Engineer: The target is a bacterial restriction endonuclease type IV Mrr domain-containing protein: MKYGELNLGQIEAIVNRIGGMDGVQRFLSGELILKEIEYEWQVFKTIKLGTGLKTADDFRKSLKDNGFSIGDWANDILGKSQFTVATKETKIDLVVISVAELGFKNGATREQIYTRAKERGLDLCPAEVGPQLRLQYKDQPNGEVLIVAMEPISGSDGVLRLFSVLRRDSDMWLCSYYGGPDDVWYSDDRFVFSRRK

The starting nanobody, numbered sequentially rather than by an antibody scheme, is: QVQLVESGGGLVQPGGSLRLSCAASGFTFSSYAMTWVRQAPGKGPEWIAVILRGGTIYRTDSTKGRFTISRDNAKNTLYLQMTSLKPEDTALYYCAKNEGDGGDIIYRGPGTQVTVSS

Predicted structure:
């Protein structure tokens, strides 16, 4: 039997979900189709990219002028060539989702998280989202930490990092998280993705 | 209040060993990565090692193989085991609390002095 791992309980569950033997006949004839669930994500915030800020120093100055703090490793990766800025002003719809909401109740690696999010209609953010979200998200609740789901940037120490945006009491920060492919993220960690279309 | 108190520093001969401890209070210790940093006289701070919430370790190359970071979540204590100490390891050693598994440091302790001299 080609699918010997299936048991009768699993087969019955599948058949019941498609409407019994009538459903089986309609599925085999093409009258009934399987369709993947399309996830409808609530937009957390829409921000602008490709503003008048073009260089790492432009972002550093703007963050300081607006009273935001910059962590040392966030500051390091702002200066790396992998940090790029959109050439035209565009808007991006952001979605916040926890590792648990992606179905990983016992944690996951970054690669698992990114893969699952893409399967569910979310995309990675450009790295510019890190500093731009900090600048445009002024009502962040105390204690919140958001990790930007971006391609990691290798710091001066060779360690892969992601931007994070956090608030601690009155201080609002652009910081960074370790972003190695095998590092474990916990179920309550919250990522920022781009909403696809 | 976040409190970090380092101990175990002192004077040691080259080739010797020390174990530094950092007692943590005022936060849920197991929910945060913890970091060791050192600062030699007249120099900027040097990051040494971090241990993440799940036990993953990142460490600087300059002390790799000689220094071992560890944590005991039941005792709210961070450790740095130092071996094969060299005069250039002379510094004030701080422990620091990260934000989750973030790499950036917001709180640190007052430090413990390590002096490596014959």
């Amino acid at each position: 039997m080609k699918y010997g791992e299936l048991n009768l309980g699993q087969i019955e569950a599948i058949v019941n979900r498609i409407g019994g033997m009538d459903g089986v006949q309609r599925f085999l004839s093409g009258e009934l189709i399987l369709k993947e669930i399309e996830y409808e994500w609530q937009v957390f915030k829409t921000i602008k990219l490709g503003t008048g800020l073009k260089t790492a120093d432009d972002f550093r100055k703007s963050l300081k002028d607006n009273g935001f703090s910059i962590g040392d490793w966030a500051n390091d990766i702002l200066g790396k060539s992998q940090f790029t800025v959109a050439t035209k002003e565009t808007k991006i719809d952001l979605v916040v989702i926890s590792v648990a909401e992606l179905g990983f109740k016992n944690g996951a690696t970054r690669e698992q998280i990114y893969t699952r999010a893409k399967e569910r209609g979310l995309d990675l953010c450009p790295a510019e989202v890190g500093p731009q979200l900090r600048l445009q998200y002024k009502d962040q609740p105390n204690g919140e930490v958001l990790i930007v789901a971006m391609e990691p940037i290798s710091g001066s120490d060779g360690v892969l990092r992601l931007f994070s945006v956090l608030r601690r009491d009155s201080d609002m920060w652009l910081c960074s998280y370790y972003g190695g492919p095998d590092d474990v993220w916990y179920s309550d960690d919250r990522f920022v993705f781009s909403r696809r279309k | 209040q976040v409190q970090l108190v380092e101990s175990g520093g002192g004077l040691v001969q080259p080739g010797g060993s020390l174990r530094l401890s950092c007692a943590a209070s005022g936060f849920t210790f197991s929910s945060y990565a913890m970091t060791w940093v050192r600062q030699a006289p007249g120099k900027g701070p040097e990051w040494i090692a971090v241990i993440l919430r799940g036990g993953t370790i990142y460490r600087t190359d300059s002390t790799k193989g000689r220094f071992t970071i560890s944590r005991d979540n039941a005792k709210n204590t961070l450790y740095l085991q130092m071996t094969s100490l060299k005069p250039e390891d002379t510094a004030l050693y701080y422990c620091a609390k990260n934000e989750g598994d973030g790499g950036d440091i917001i709180y640190r302790g007052p430090g413990t002095q390590v002096t490596v001299s014959s």

Analyst: All structures and mutation effects here are computed predictions, not measurements.

Engineer: Would Asp101Asn with Ile106Asp, both in CDR3, hurt how this binder sticks to the target?

Analyst: No, the pair should help, actually, and this candidate becomes the current lead. Asn101 keeps the aspartate's contact with target Tyr177 and adds a backbone hydrogen bond to target Tyr178. Position 106 trades packing against target Trp173 for a salt bridge with target Arg168, a natural partner for an acid. Several hydrogen bonds elsewhere also rearrange, and neither mutation can take the credit alone.

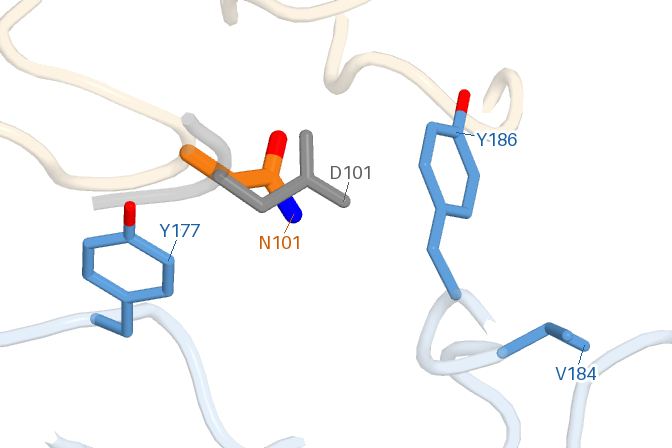
Asp101Asn is shown with the old side chain gray, the new one orange, and target Tyr177, Val184 and Tyr186 blue. Dashes in these pictures mark polar contacts in a single prediction; the discussion ignores those that don't recur across predictions.

Engineer: Which direction does binding move with Gly100Met in CDR3?

Analyst: Downward, by prediction. The glycine only grazes target Tyr177, whereas methionine rests against it, but binder Ser30 loses its hydrogen bond to target Tyr186. The added contact may not repay the loss of glycine's flexibility.

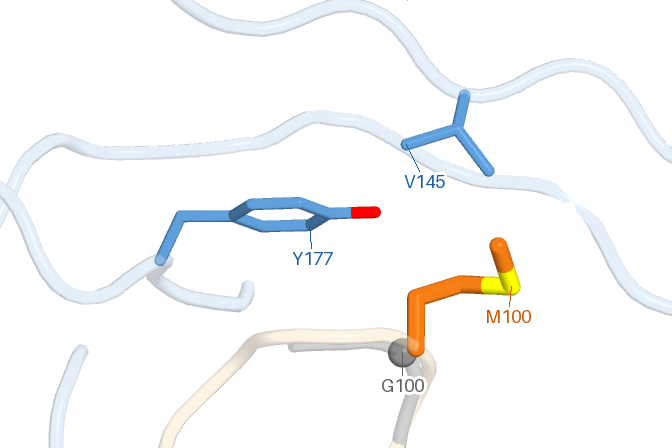
Gly100Met is shown with target Val145 and Tyr177.

Engineer: Compare Arg53Phe, in CDR2, with the current lead: which binds more tightly?

Analyst: The current lead, by a wide predicted margin. Arg53 lies against target Tyr186 and forms a salt bridge with target Asp189. The candidate has no reliable placement, so its contacts are unknown, but a phenyl ring cannot supply that charge pairing, which may explain the drop.

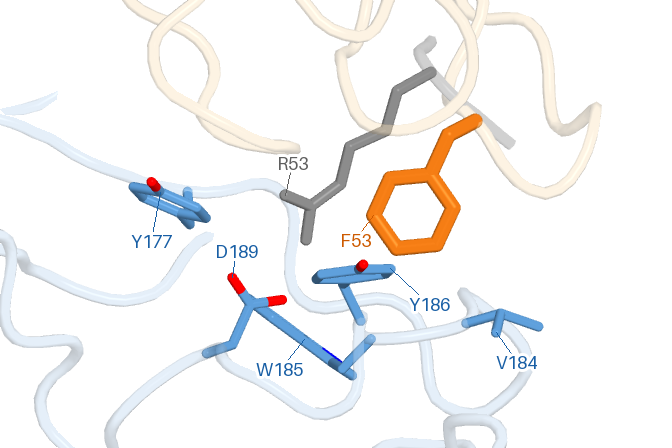
Arg53Phe is shown with target Tyr177, Tyr186 and Asp189.

Engineer: Is binding impaired by Leu52His with Arg53Tyr?

Analyst: Yes, severely, according to the prediction. In the current lead's CDR2, Leu52 sits against target Tyr178, while Arg53 engages target Tyr186 and Asp189. No trustworthy complex emerges for the candidate. Removing the positive charge is again a plausible cause, though the more polar histidine could contribute.

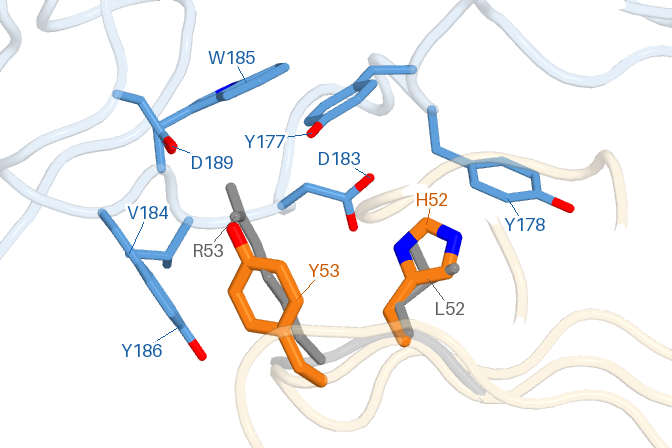
Leu52His and Arg53Tyr are laid onto the earlier design's pose, with target Tyr178, Tyr186 and Asp189.

Engineer: Does Asp106Glu in CDR3 improve recognition of the target?

Analyst: No, predicted recognition is about the same, so Asp106 stays. Its salt bridge with target Arg168 gives way to a glancing contact from the longer glutamate. Perhaps a negative charge nearby is enough, without that exact pairing.

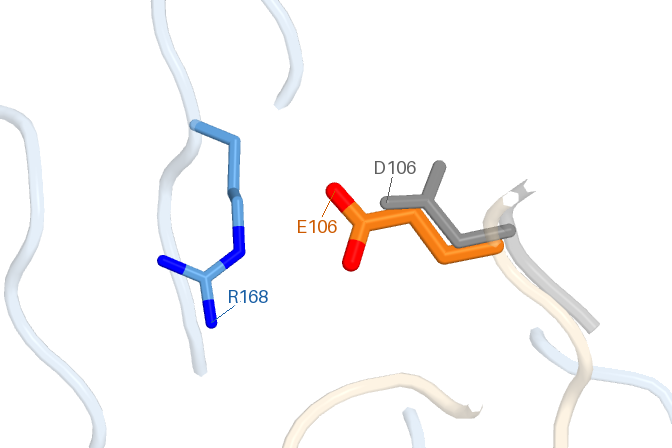
Asp106Glu is shown with target Arg168.

Engineer: Would Glu99Ala in CDR3 hurt the binder's hold?

Analyst: Yes, it's predicted to hurt badly. Glu99 forms a salt bridge with target Arg168 in the current lead, and the alanine candidate cannot be placed with confidence. Alanine removes both the charge and most of the side chain's reach, so either could matter.

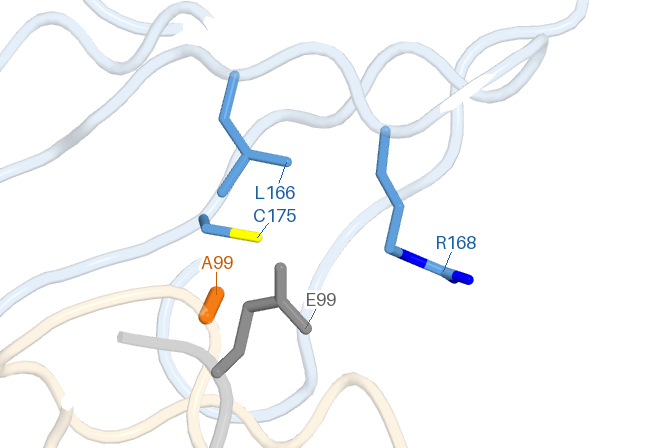
Glu99Ala is shown with target Leu166, Arg168 and Cys175.

Engineer: Which way does binding move with Thr56Ile in CDR2 and Asn101Gly in CDR3?

Analyst: Sharply downward, in the prediction. Thr56 hydrogen-bonds to target Asp183, while isoleucine, lacking a hydroxyl, merely brushes target Asp182 and Asp183. Gly101 makes a backbone hydrogen bond to target Tyr177 but gives up the asparagine's packing there and its backbone bond to target Tyr178. Binder Gly103 and Asp104 gain hydrogen bonds to target Ser176, apparently too little compensation. Either mutation could be responsible.

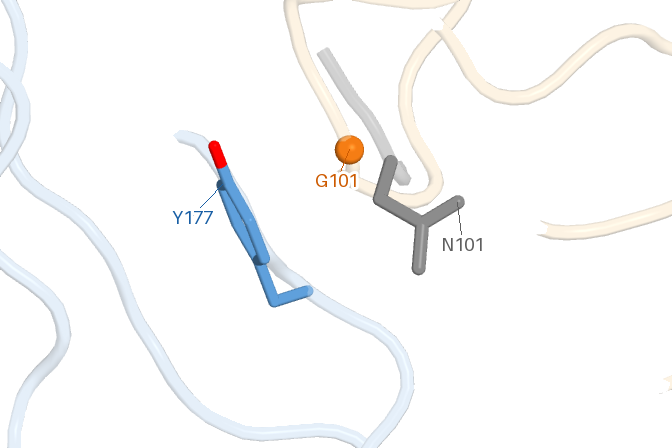
Asn101Gly is shown with target Tyr177.

Engineer: Which binds more tightly, the current lead or a candidate with Asp104Tyr in CDR3?

Analyst: The candidate is expected to, and it becomes the current lead. Asp104 touches target Gly71 and hydrogen-bonds to the backbone of target Asp72 and Trp73, but sits near Asp72's like charge. Tyrosine instead lies against target Leu166, Arg168, Trp173 and Cys175. It probably relieves repulsion while covering a largely hydrophobic patch. Binder Glu99 also changes partners, losing its salt bridge to target Arg168 while gaining contact with target Val145 and Tyr177, including a hydrogen bond to the latter.

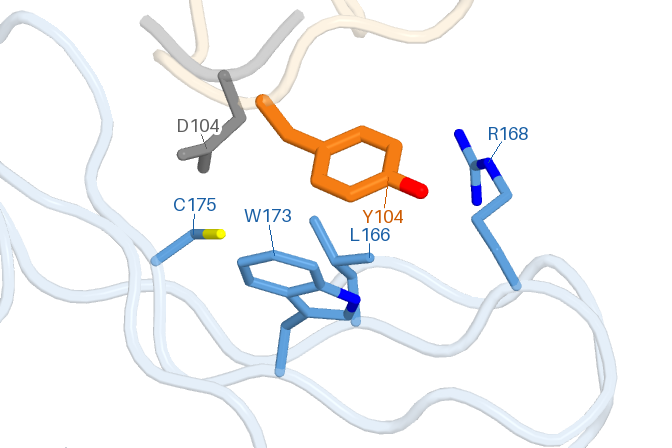
Asp104Tyr is shown with the old binder laid onto the new pose, beside target Leu166, Arg168, Trp173 and Cys175.

Engineer: Is binding impaired by Thr56Asn with Tyr58His, both in CDR2?

Analyst: Not at all; it's predicted to be enhanced, and both join the current lead. Asn56 hydrogen-bonds to target Asp183 as threonine does, and His58 takes over the tyrosine's place against target Val159 and Tyr178. The partners are unchanged, so the contacts don't explain the gain or say which mutation supplies it.

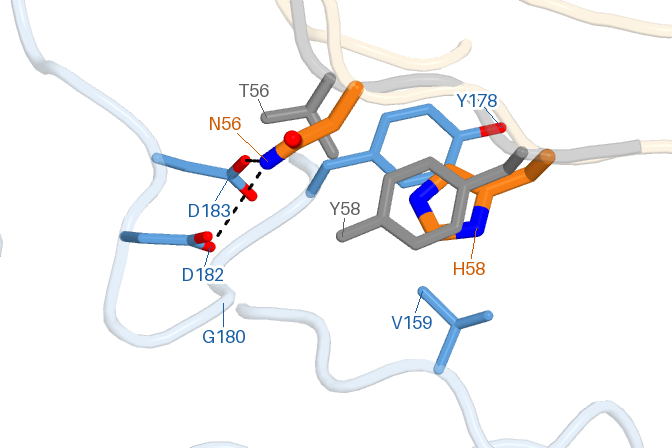
Thr56Asn and Tyr58His are shown with target Val159, Tyr178 and Asp183.

Engineer: Do His58Ile in CDR2 and Gly102Phe in CDR3 improve recognition?

Analyst: No, modelled recognition worsens greatly, leaving no dependable pose. Isoleucine replaces the ring that meets target Val159 and Tyr178, while phenylalanine adds bulk where Gly102 just skims target Ser176 and Tyr177. Poorer packing or a crowded loop could each account for it.

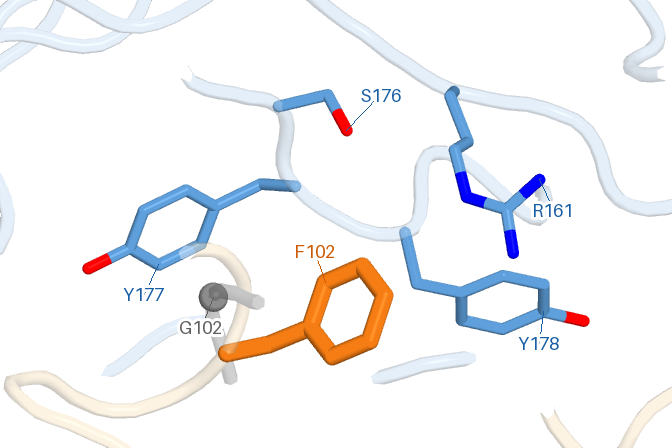
Gly102Phe is shown with target Arg161, Ser176, Tyr177 and Tyr178.

Engineer: Would Tyr104Gln hurt how the binder sticks?

Analyst: Yes, it's expected to hurt a great deal. Glutamine still reaches target Trp173 and Cys175 but loses the tyrosine's contacts with target Leu166 and Arg168. Binder Glu99 shifts its packing from target Val145 and Tyr177 to Leu166, and binder Asn101 loses its backbone bond to target Tyr178. The broad ring seems both to cover its patch and to help position CDR3.

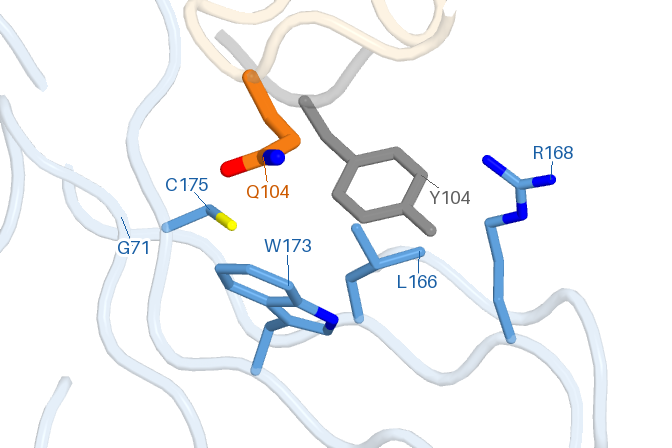
Tyr104Gln is shown with target Leu166, Arg168, Trp173 and Cys175.

Engineer: Where does binding go with Arg53Gly plus Gly102Arg?

Analyst: Steeply downward, by prediction, and the binder's placement becomes uncertain. CDR2 loses the side chain that engages target Tyr186 and Asp189, and CDR3 gains a long, charged one where glycine lightly touches target Ser176 and Tyr177. This fits the earlier losses on replacing Arg53, though the two effects can't be separated.

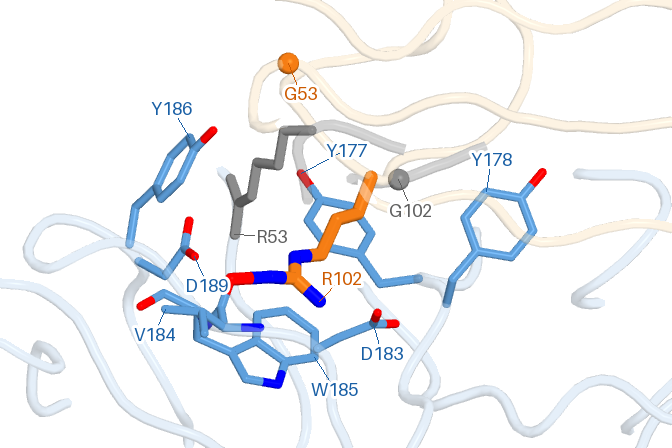
Arg53Gly and Gly102Arg are shown with target Tyr177, Tyr178, Tyr186 and Asp189.

Engineer: Between the Asp106Val candidate and the current lead, which holds the target more tightly?

Analyst: The current lead, and the computed gap is large. Valine hardly reaches target Arg168, so the aspartate's salt bridge is gone. Binder Glu99 pairs with that arginine instead, giving up its packing and hydrogen bond with target Tyr177. Since glutamate is tolerated at 106 in an earlier lead, negative charge looks like the useful feature, perhaps partly because it frees Glu99.

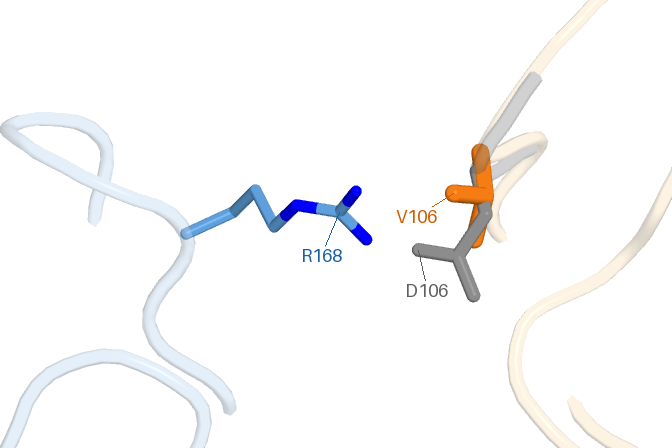
Asp106Val is shown with target Arg168.

Engineer: Is binding impaired by Ser31Ile in CDR1 together with Asn101Trp in CDR3?

Analyst: Yes, it's predicted to be heavily impaired. Ser31 rests on target Tyr186, and Asn101 meets target Tyr177 and the backbone of Tyr178. Both small polar residues become larger hydrophobic ones that may not fit, but there is no credible pose to show a clash at either site.

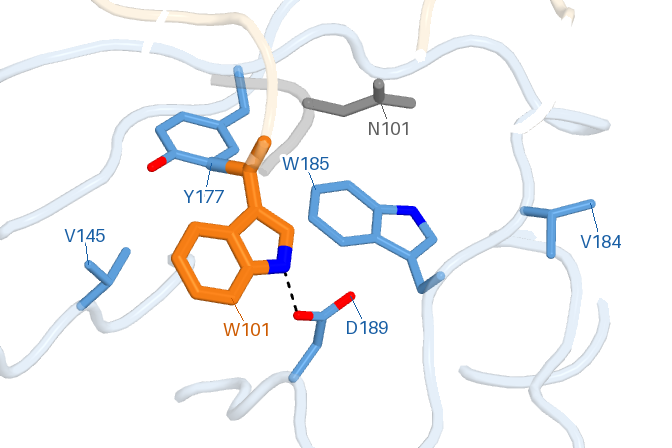
Asn101Trp is shown with target Val145, Tyr177 and Trp185.

Engineer: Does Asn101Leu alone give better recognition?

Analyst: No, predicted recognition is far worse, and the bound arrangement is unresolved. Asparagine's hydrogen bond to target Tyr178 uses the backbone, so leucine could in principle keep it. Aspartate also sits against target Tyr177 in the starting design, which suggests that this spot suits a compact polar side chain.

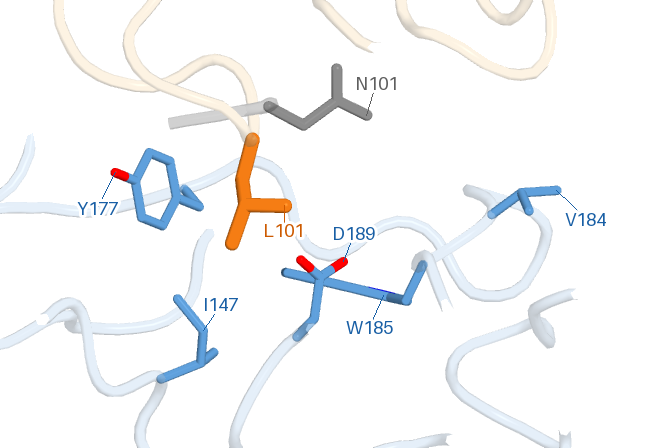
Asn101Leu is shown with target Ile147, Tyr177 and Trp185.

Engineer: Would Asn101Gly with Tyr104Asn weaken the binder's grip?

Analyst: Yes, it should weaken it considerably. Gly101 only grazes target Tyr177 and Tyr178, without the backbone bond, and Asn104 keeps just target Cys175 from the tyrosine's patch. Binder Glu99 also loses its hold on target Val145 and Tyr177. New contacts from binder Trp47, Leu52 and Arg53 apparently can't offset these combined CDR3 losses.

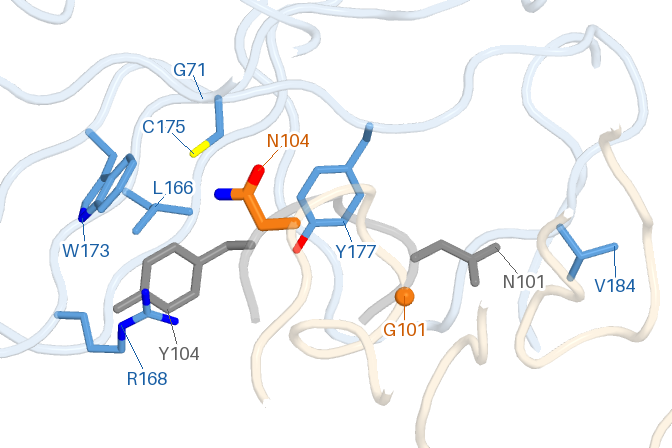
Asn101Gly and Tyr104Asn are shown with target Leu166, Trp173, Cys175 and Tyr177.

Engineer: Which direction does binding take with His58Trp and Gly102Asp?

Analyst: Far downward in the prediction, with no convincing placement. Tryptophan may be too large for the histidine's site against target Val159 and Tyr178. Aspartate adds charge and restricts the backbone where glycine skirts target Ser176 and Tyr177. The cause could be either or both.

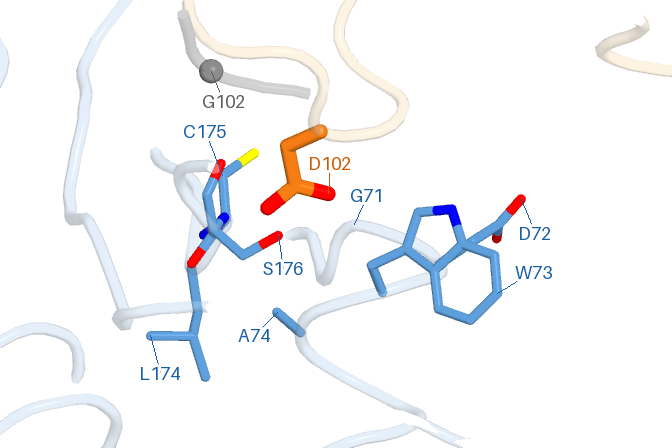
Gly102Asp is laid onto the earlier design's pose, with target Asp72, Trp73 and Ser176.

Engineer: Which design comes out best overall?

Analyst: The one carrying Thr56Asn, Tyr58His, Asp101Asn, Asp104Tyr and Ile106Asp. It is predicted to bind far better than the start, with a confidently modelled interface: QVQLVESGGGLVQPGGSLRLSCAASGFTFSSYAMTWVRQAPGKGPEWIAVILRGGNIHRTDSTKGRFTISRDNAKNTLYLQMTSLKPEDTALYYCAKNEGNGGYIDYRGPGTQVTVSS

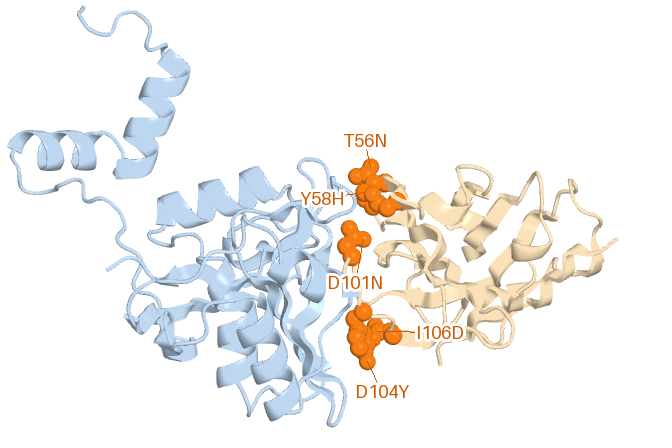
The final complex is shown with the target pale blue, the binder pale orange, and side chains that differ from the start as orange spheres.

Engineer: What does this target want from a binder?

Analyst: In CDR3, the predictions favor tyrosine at 104, spread over target Leu166, Arg168, Trp173 and Cys175, and an acid at 106 near target Arg168. They also favor Glu99, which ends up against target Val145 and Tyr177, and a compact polar residue such as asparagine at 101. Backbone hydrogen bonds from binder Asn101 and Gly103 tie the loop to the target strand at Tyr178 and Ser176.

In CDR2, they favor Arg53 for target Tyr186 and Asp189, a hydrogen-bonding side chain at 56 for target Asp183, and a modest ring at 58 for target Val159 and Tyr178, although the evidence for 56 and 58 comes only from paired mutations. Binder Val50 and Leu52 add packing against target Tyr178, while CDR1's Ser30 and Ser31 meet target Tyr186.

The predictions argue against uncharged replacements at binder positions 53, 99 and 106, a smaller polar residue at 104, leucine at 101 and methionine at 100. Keeping binder Gly102 also looks prudent, since every candidate replacing it fares far worse, though each carries a second mutation.